Swapping residues in a minibinder against an AAA domain-containing protein

The target is an AAA domain-containing protein from Actinomycetes, possibly a single domain of it.

Target sequence: MLGYDAAHALARTLVMHEYTAILECTYARREQRASLRGAVPTASSPALWVVEFMISPDEAVERFRRRREATDLDEASLRERVENFPYWDGALRIDSSSADTRGLADQVITWLQGQPASADWTGWVEAGRAW

Starting minibinder sequence: MTIEEIADRYRREHPDLTIRSFIDPDAEPEPPAVYVVAGLDGRAAAVAIEAAERLLEAGAKLRWYIISVPSPDSIS

In silico complex, binder last:
């Protein structure tokens, strides 16, 4: 939570001065999502757009192995986190294996240029994992 | 205190965060700045940074947040 608290305090300041903030974190837990919602001014419901980068458990484990020596315990925990990630229907889901960085950014930008409806803050927060 | 001065303070105090700013110095009357606040993860942060640069170039006028789901780099 410490890194989330700092990022959210800065994001609040940015939004209050009408700047755009892009936050990149895991946000798997309801507590993390609620922290962002709580940082945003309650007098307005600022626009929220959520992008979720999907990855299969097998691919996640494969990428983990390439970066460091792994154990079965470490891989089992990683697999469980990926398998149980609380994907939410209001988010844009992008297959993280579908393109390189530029191609993934293209998908995000194309979606935003289509002027999608702002996400439901309460729905996003409640979709997070309770633990 | 300017927004950049505040962001610089956060950069110093929170080395676990990547804070990138994309500012059009010629823009008025609105601030067309886009800020990326990310963990040190490489891939998802890189996508956020690429998107921010391109949104500024396109004259983005909407306040918004992109919340990425972890890539393998984010999960590890």
């Amino acid at each position: 939570m410490l890194g989330y608290d700092a990022a959210h305090a800065l994001a609040r300041t940015l939004v209050m001065h009408e700047y755009t903030a892009i936050l990149e974190c895991t946000y798997a837990r309801r507590e993390q999502r609620a922290s962002l919602r709580g940082a945003v001014p309650t007098a307005s419901s600022p626009a929220l757009w959520v992008v979720e980068f999907m990855i299969s458990p097998d691919e996640a484990v494969e990428r983990f192995r390439r970066r460091r020596e792994a154990t079965d315990l470490d891989e089992a925990s990683l697999r469980e986190r990926v398998e149980n990630f609380p994907y939410w229907d209001g988010a844009l889901r992008i297959d993280s294996s579908s393109a390189d960085t530029r191609g993934l950014a293209d998908q995000v930008i194309t979606w935003l240029q289509g002027q999608p409806a702002s996400a439901d803050w309460t729905g996003w927060v409640e979709a997070g994992r309770a633990w | 205190m300017t927004i950049e001065e505040i962001a610089d303070r956060y950069r110093r105090e929170h080395p676990d965060l990547t804070i990138r700013s994309f500012i059009d110095p010629d823009a008025e009357p609105e601030p067309p700045a886009v800020y990326v606040v990310a963990g040190l993860d490489g891939r998802a942060a890189a996508v956020a940074i690429e998107a921010a640069e391109r949104l500024l170039e396109a004259g983005a006028k909407l306040r918004w947040y992109i919340i990425s789901v972890p890539s393998p780099d984010s999960i590890s």

All structures and binding effects here are predicted by computer, not measured in a laboratory.

Binder Tyr10, in the first helix, rests against target Ala6, Ala9 and Leu10. Is the Tyr10→Trp mutant expected to keep, gain or lose binding?

Prediction: Likely to lose binding, so the starting sequence remains the working design, the best so far and the basis for each comparison. Tryptophan keeps Ala9 and Leu10 but leaves Ala6, suggesting that its larger ring fits this helical surface less well.

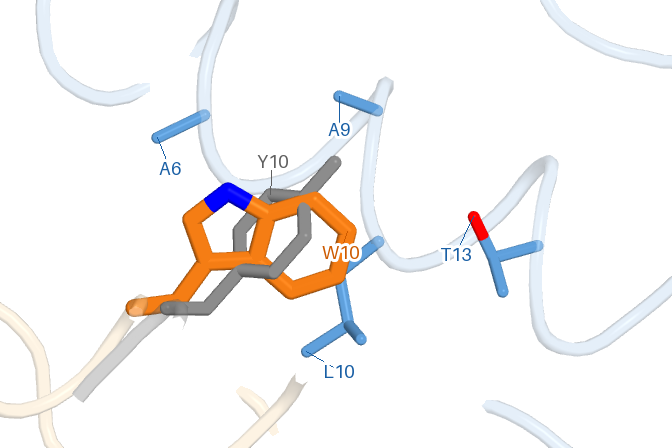
Tyr10→Trp beside target Ala6, Ala9, Leu10 and Thr13, with the old side chain gray, the new one orange and target residues blue. Here and below, any dashes link polar atoms that lie close in one sampled model; only those that persist from model to model count as bonds in the text.

Binder Leu17, in the first strand, covers target Ala6 and Ala7. With Leu17→Glu, is the binder predicted to become less sticky?

Prediction: Yes, less sticky. Glutamate turns to target Met1 and Leu2, hydrogen-bonding to the backbone of Leu2 and Gly3, while binder Tyr10 and His14 lose contacts with the target helix. The new polar bonds apparently cannot repay the lost nonpolar cover.

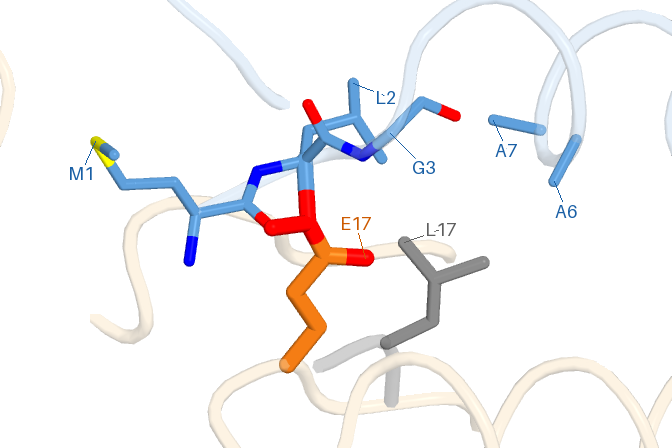
Leu17→Glu beside target Met1, Leu2, Gly3, Ala6 and Ala7.

Binder Tyr65, in the third strand, touches target Val15 and Ala21 and pairs its backbone with Trp49. What would you expect Tyr65→Thr to do to binding strength?

Prediction: Probably nothing, and the swap is not kept. Threonine pairs with target Ala21 instead and touches Ile22 and Trp49. It suits strands, so backbone pairing may be enough here without the ring.

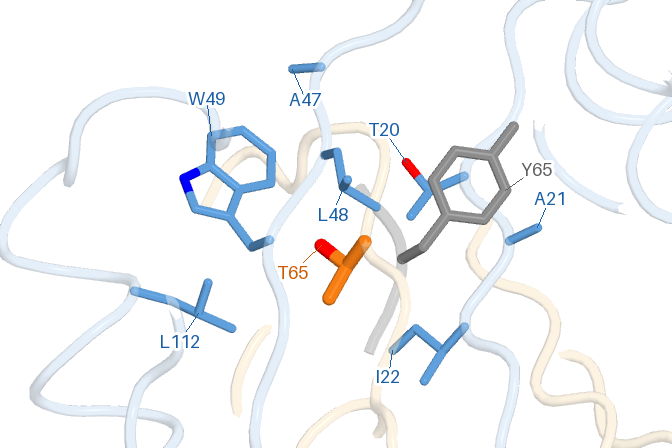
Tyr65→Thr beside target Ala21, Ile22 and Trp49.

Binder Pro70, in the loop after that strand, lies against target Thr26 and Phe85. What is the expected binding outcome of Pro70→Thr?

Prediction: Likely improved, and this mutant becomes the working design. Threonine retains those neighbors and forms backbone hydrogen bonds with target Val51 and Phe53, while binder Val69 now pairs with target Leu23. Proline lacks a backbone NH, so replacing it plausibly lets the strand pairing run further.

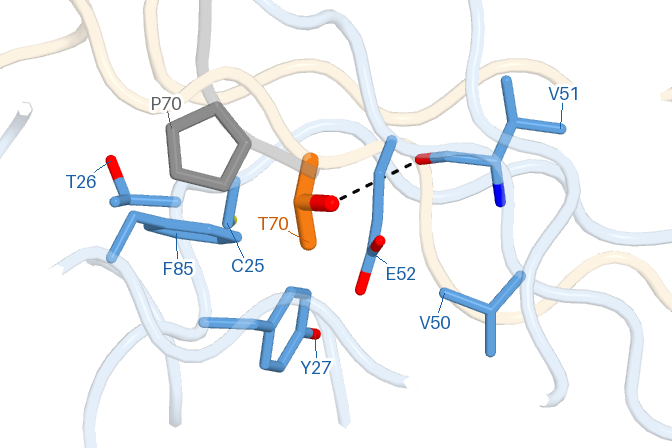
Pro70→Thr beside target Thr26, Val51 and Phe85, with the old binder laid onto the new pose.

Binder Ile66, in the third strand, now only grazes target Ala21, Leu23 and Trp49. Is the Ile66→Phe mutant predicted to lose affinity?

Prediction: No, affinity is about the same, and Ile66 stays. Phenylalanine brushes the same residues just as lightly, so its extra bulk seems to find little to grip.

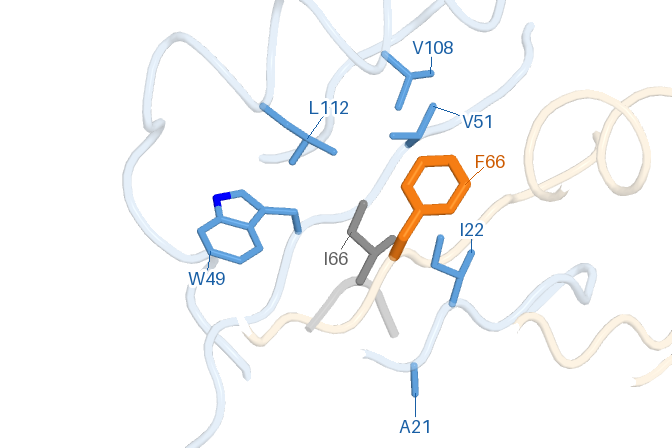
Ile66→Phe beside target Ala21, Ile22 and Trp49.

Binder Trp64, earlier in that strand, makes only glancing contact with target Thr20 in the working design. Would you expect Trp64→Gly to keep, gain or lose binding?

Prediction: Likely to gain binding, and the swap joins Thr70 in the working design. Glycine forms a backbone hydrogen bond with target Glu18. Binder Tyr65 gains a hydrogen bond with target Thr20, and binder Ile66 reaches target Pro46 and Trp121. Removing a bulky, little-used ring may let the strand settle closer.

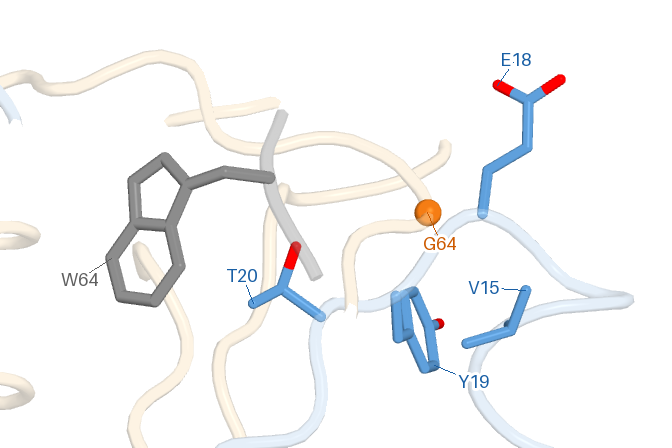
Trp64→Gly beside target Val15, Glu18, Tyr19 and Thr20, with the old binder laid onto the new pose.

Binder Tyr10 still lies across target Ala6, Ala9 and Leu10. Does Tyr10→Ala make the modelled binder less sticky?

Prediction: Yes, less sticky, so tyrosine stays. Alanine manages only a faint touch on target Leu10. Since tryptophan also fares worse, this spot seems to favor a side chain near tyrosine's size and shape.

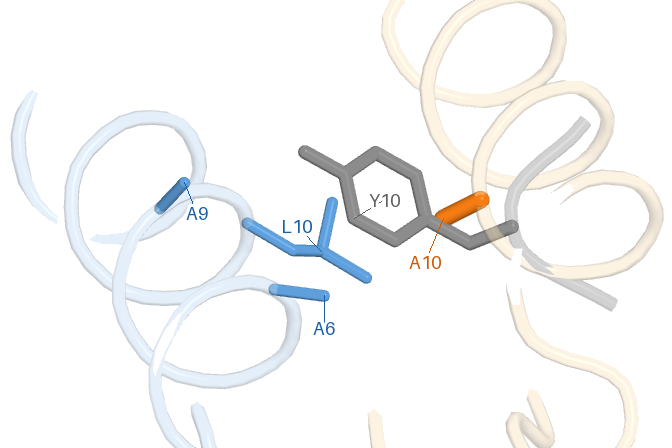
Tyr10→Ala beside target Ala6, Ala9 and Leu10.

Binder Tyr35, in the second strand, leans on target Leu14 and Tyr19 and pairs its backbone with Thr20 and Ile22. What, if anything, is Tyr35→Ser expected to do to binding?

Prediction: Probably weaken it greatly. Serine preserves the backbone bonds and the Leu14 contact but loses target Tyr19, and binder Val34 slips off target Thr20. Pairing alone appears insufficient without the ring covering these hydrophobic neighbors.

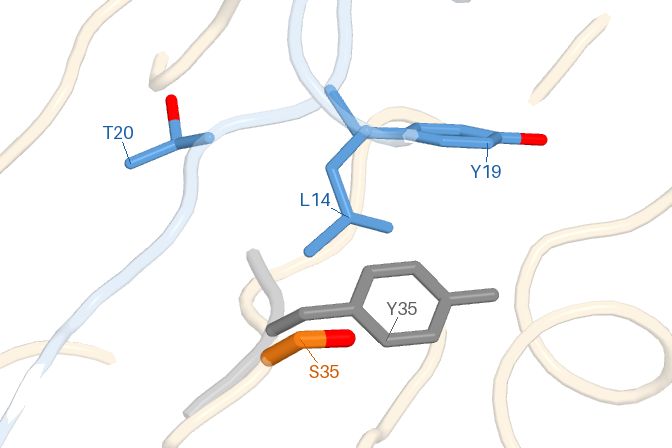
Tyr35→Ser beside target Leu14, Tyr19 and Thr20.

Binder Leu40, in the loop after the second strand, has no consistent contact with the target. How is Leu40→Val expected to compare with the working design?

Prediction: Likely comparable, and it is not adopted. Valine only skims target Glu24, so neither side chain seems to contribute much in this pose.

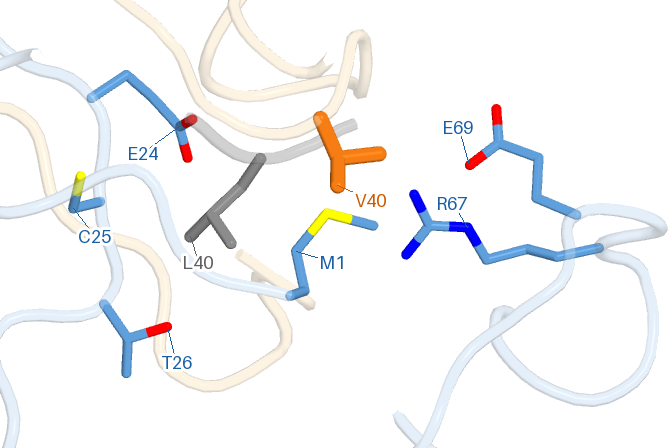
Leu40→Val beside target Glu24, Cys25 and Thr26.

Binder Ala51, in the second helix, sits against target Ile109. Does the Ala51→Tyr mutant lose predicted affinity?

Prediction: Yes, affinity is lost. Tyrosine spreads over target Ile22, Ala105, Val108 and Ile109, but binder Gly64 and Tyr65 lose their hydrogen bonds with target Glu18 and Thr20. The ring may act as a wedge, adding local contact while disturbing the nearby strand.

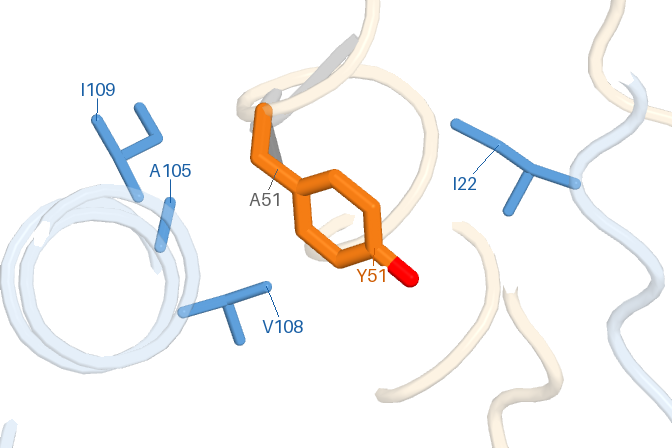
Ala51→Tyr beside target Ile22, Ala105, Val108 and Ile109.

Binder Ala45, in the same helix, touches target Glu24. Is Ala45→Gln expected to keep, gain or lose binding?

Prediction: Likely to keep it, and the working design is unchanged. Glutamine also touches Glu24 but adds no hydrogen bond to it, suggesting room for a longer side chain with little reward.

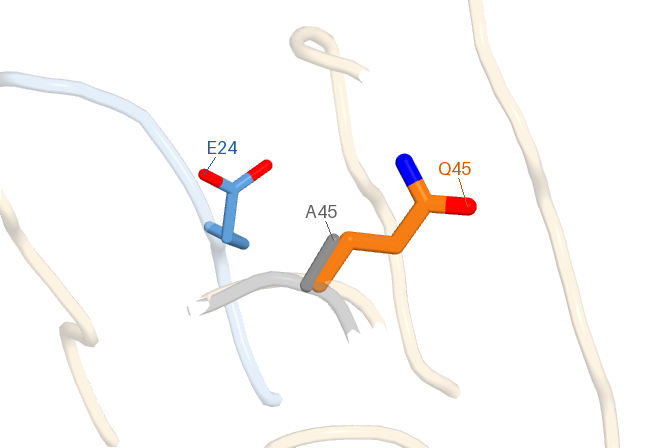
Ala45→Gln beside target Glu24.

Binder Arg43, early in that helix, hydrogen-bonds to the backbone of target Ala99 but lies near the similarly charged target Arg63. With Arg43→Tyr, is the binder predicted to become less sticky?

Prediction: No, about equally sticky, and arginine stays. Tyrosine lies against target Phe53, Arg63 and Ser96. New packing and relief from repulsion may roughly offset the lost hydrogen bond.

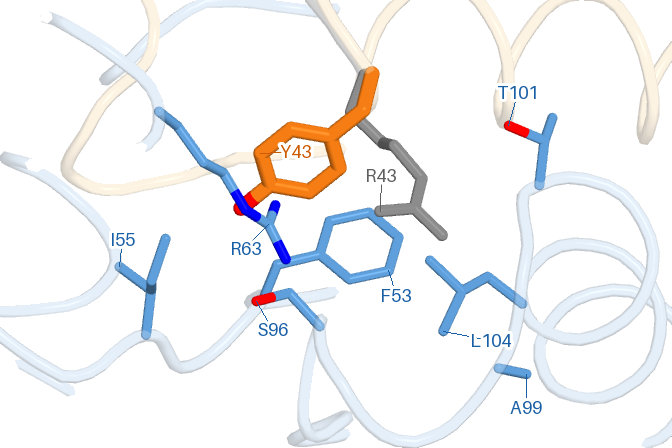
Arg43→Tyr beside target Phe53, Arg63, Ser96 and Ala99.

Binder Ile19, in the first strand, meets target Leu10. What would you expect Ile19→Tyr to do to the strength of binding?

Prediction: Probably weaken it sharply. Tyrosine still meets Leu10, but binder Tyr65 loses its hold on target Thr20 and binder Ile66 leaves target Leu48. The local contact does not explain so large a drop, though the ring may crowd its surroundings.

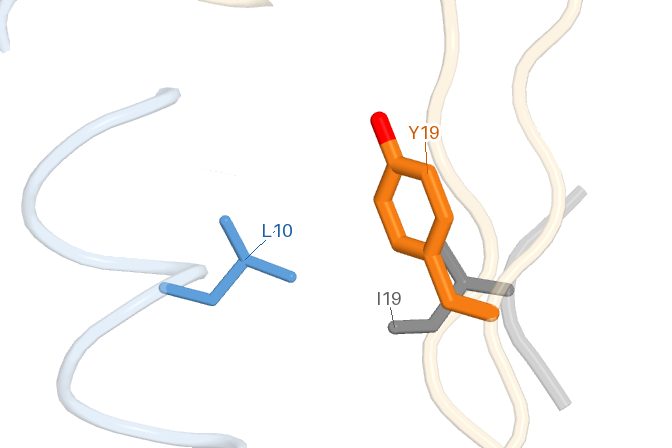
Ile19→Tyr beside target Leu10.

Binder Val37, in the second strand, nestles against target Ala7 and Leu23 and pairs its backbone with Ile22 and Glu24. What binding outcome is expected for Val37→Ala?

Prediction: Likely much impaired relative to the working design. The backbone bonds survive, but the contacts with Ala7 and Leu23 disappear. Alanine probably leaves a hydrophobic gap, and it also favors strands less than valine does.

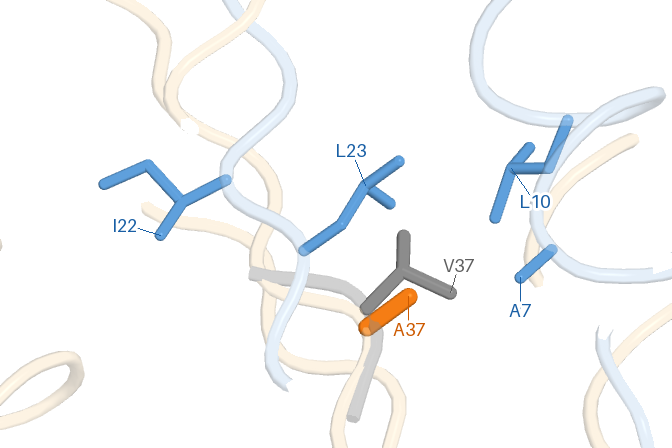
Val37→Ala beside target Ala7, Leu10, Ile22 and Leu23.

Binder Val47, in the second helix, fits among target Phe53, Thr101, Leu104 and Ala105. Is the Val47→His mutant predicted to lose affinity?

Prediction: Yes, affinity is lost. Histidine retains only Phe53, while binder Ala44 and Ala51 leave target Phe53 and Ile109, respectively. A larger, polar ring seems ill suited to this mostly nonpolar pocket and may displace the helix.

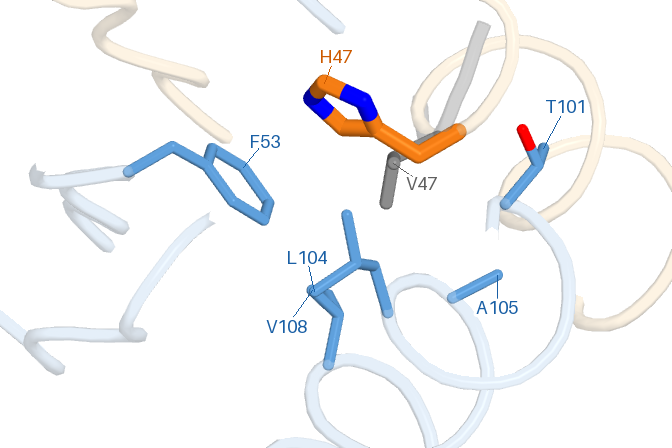
Val47→His beside target Phe53, Thr101, Leu104 and Ala105.

Binder Val37 remains against target Ala7 and Leu23. Is Val37→Met expected to keep, gain or lose binding?

Prediction: Likely to lose binding, though less than with alanine. Methionine keeps the old contacts and backbone pairing and adds target Leu10, Ala11 and Ala21. More contact is no guarantee of a better fit: taken together, the swaps suggest that compact, branched valine suits this site better than a shorter or longer side chain.

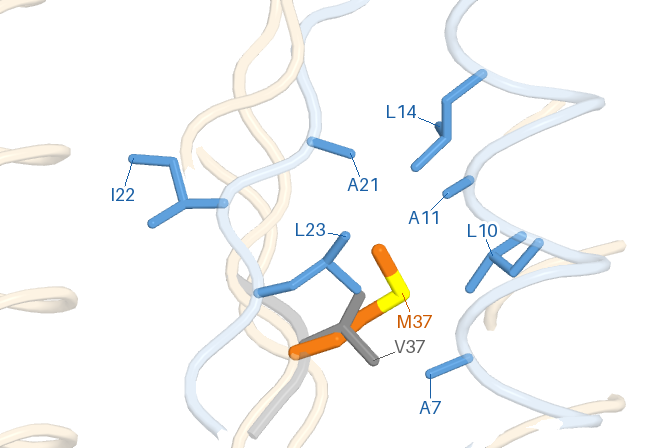
Val37→Met beside target Ala7, Leu10, Ala11, Ala21 and Leu23.

Binder Val34, in the second strand, rests on target Thr20 and Ile22. Does Val34→Ala make the modelled binder less sticky?

Prediction: Yes, far less sticky, so valine stays. Alanine loses Ile22 and scarcely reaches Thr20, and binder Leu62 also leaves target Thr20. Valine's branches probably both cover the target strand and steady the binder's own.

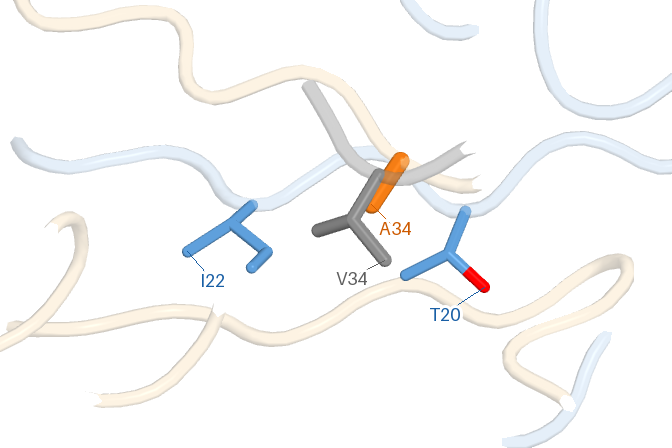
Val34→Ala beside target Thr20 and Ile22.

Binder Ile75, in the loop at the chain's end, lies against target Arg67. What would you expect Ile75→Arg to do to binding?

Prediction: Probably strengthen it, and the swap enters the working design. Arginine has no lasting target contact, but the pose shifts. Binder Ile6, Ile23 and Pro29 gain contacts with target Thr13, Tyr19 and Glu18, respectively, while binder Ala33 leaves target Tyr19 and Thr20. Any benefit appears indirect, and the contacts do not reveal its cause.

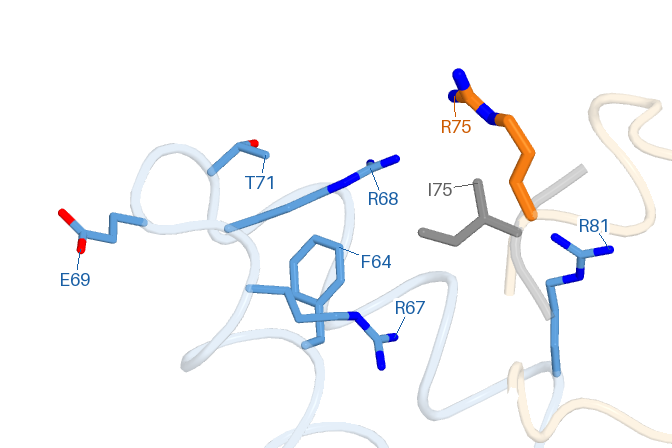
Ile75→Arg beside target Phe64, Arg67, Arg68 and Glu69.

The best design overall carries Trp64→Gly/Pro70→Thr/Ile75→Arg. It is predicted to bind far better than the start, with a confidently modelled interface.

Final minibinder sequence: MTIEEIADRYRREHPDLTIRSFIDPDAEPEPPAVYVVAGLDGRAAAVAIEAAERLLEAGAKLRGYIISVTSPDSRS

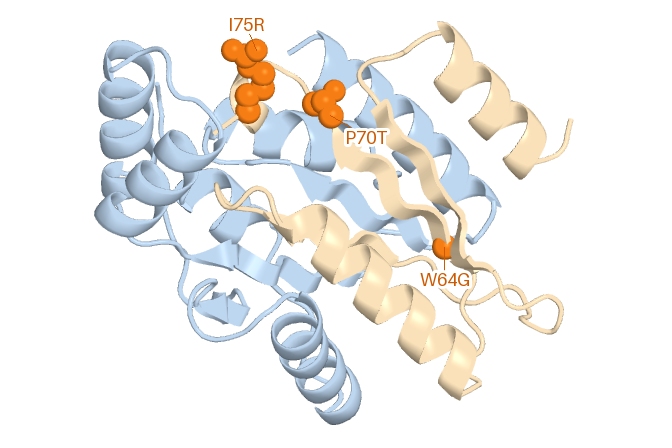
The whole final complex, with the target pale blue, the binder pale orange and side chains that differ from the start as orange spheres.

In this model the binder's second and third strands have largely traded places. The second runs between target Ala21 to Cys25 and Ala47 to Phe53, while the third pairs with target Thr20, Ile22 and Glu24. Binder Val34 now touches target Pro46, Leu48 and Trp121, and binder Tyr65 and Ile67 take over much of the former roles of Tyr35 and Val37. The strand preferences were therefore found in earlier arrangements and are untested in this one.

What, then, does this target want? The predictions favor strands that pair with its backbone and carry well-fitted hydrophobic side chains: valine at binder positions 34 and 37 and an aromatic ring at 35. Against the target helix around Ala6 and Leu10, they favor binder Tyr10, a nonpolar Leu17 and a branched Ile19. The binder's second helix does best with compact Val47 near target Phe53 and Leu104 and small Ala51 against target Ile109. Salt bridges from binder Glu50 to target Arg102 and binder Arg54 to target Asp106 appear in both the starting and final models, but no swap tests them.

The predictions also favor glycine at binder position 64, threonine at 70 and arginine at 75, although none contacts the target steadily in the final pose. Positions 40, 43, 45, 65 and 66 tolerate the swaps tried. The changes to avoid are trimming 10, 34, 35 or 37, adding bulk at 10, 19, 37 or 51, and placing a charge at 17 or a polar ring at 47.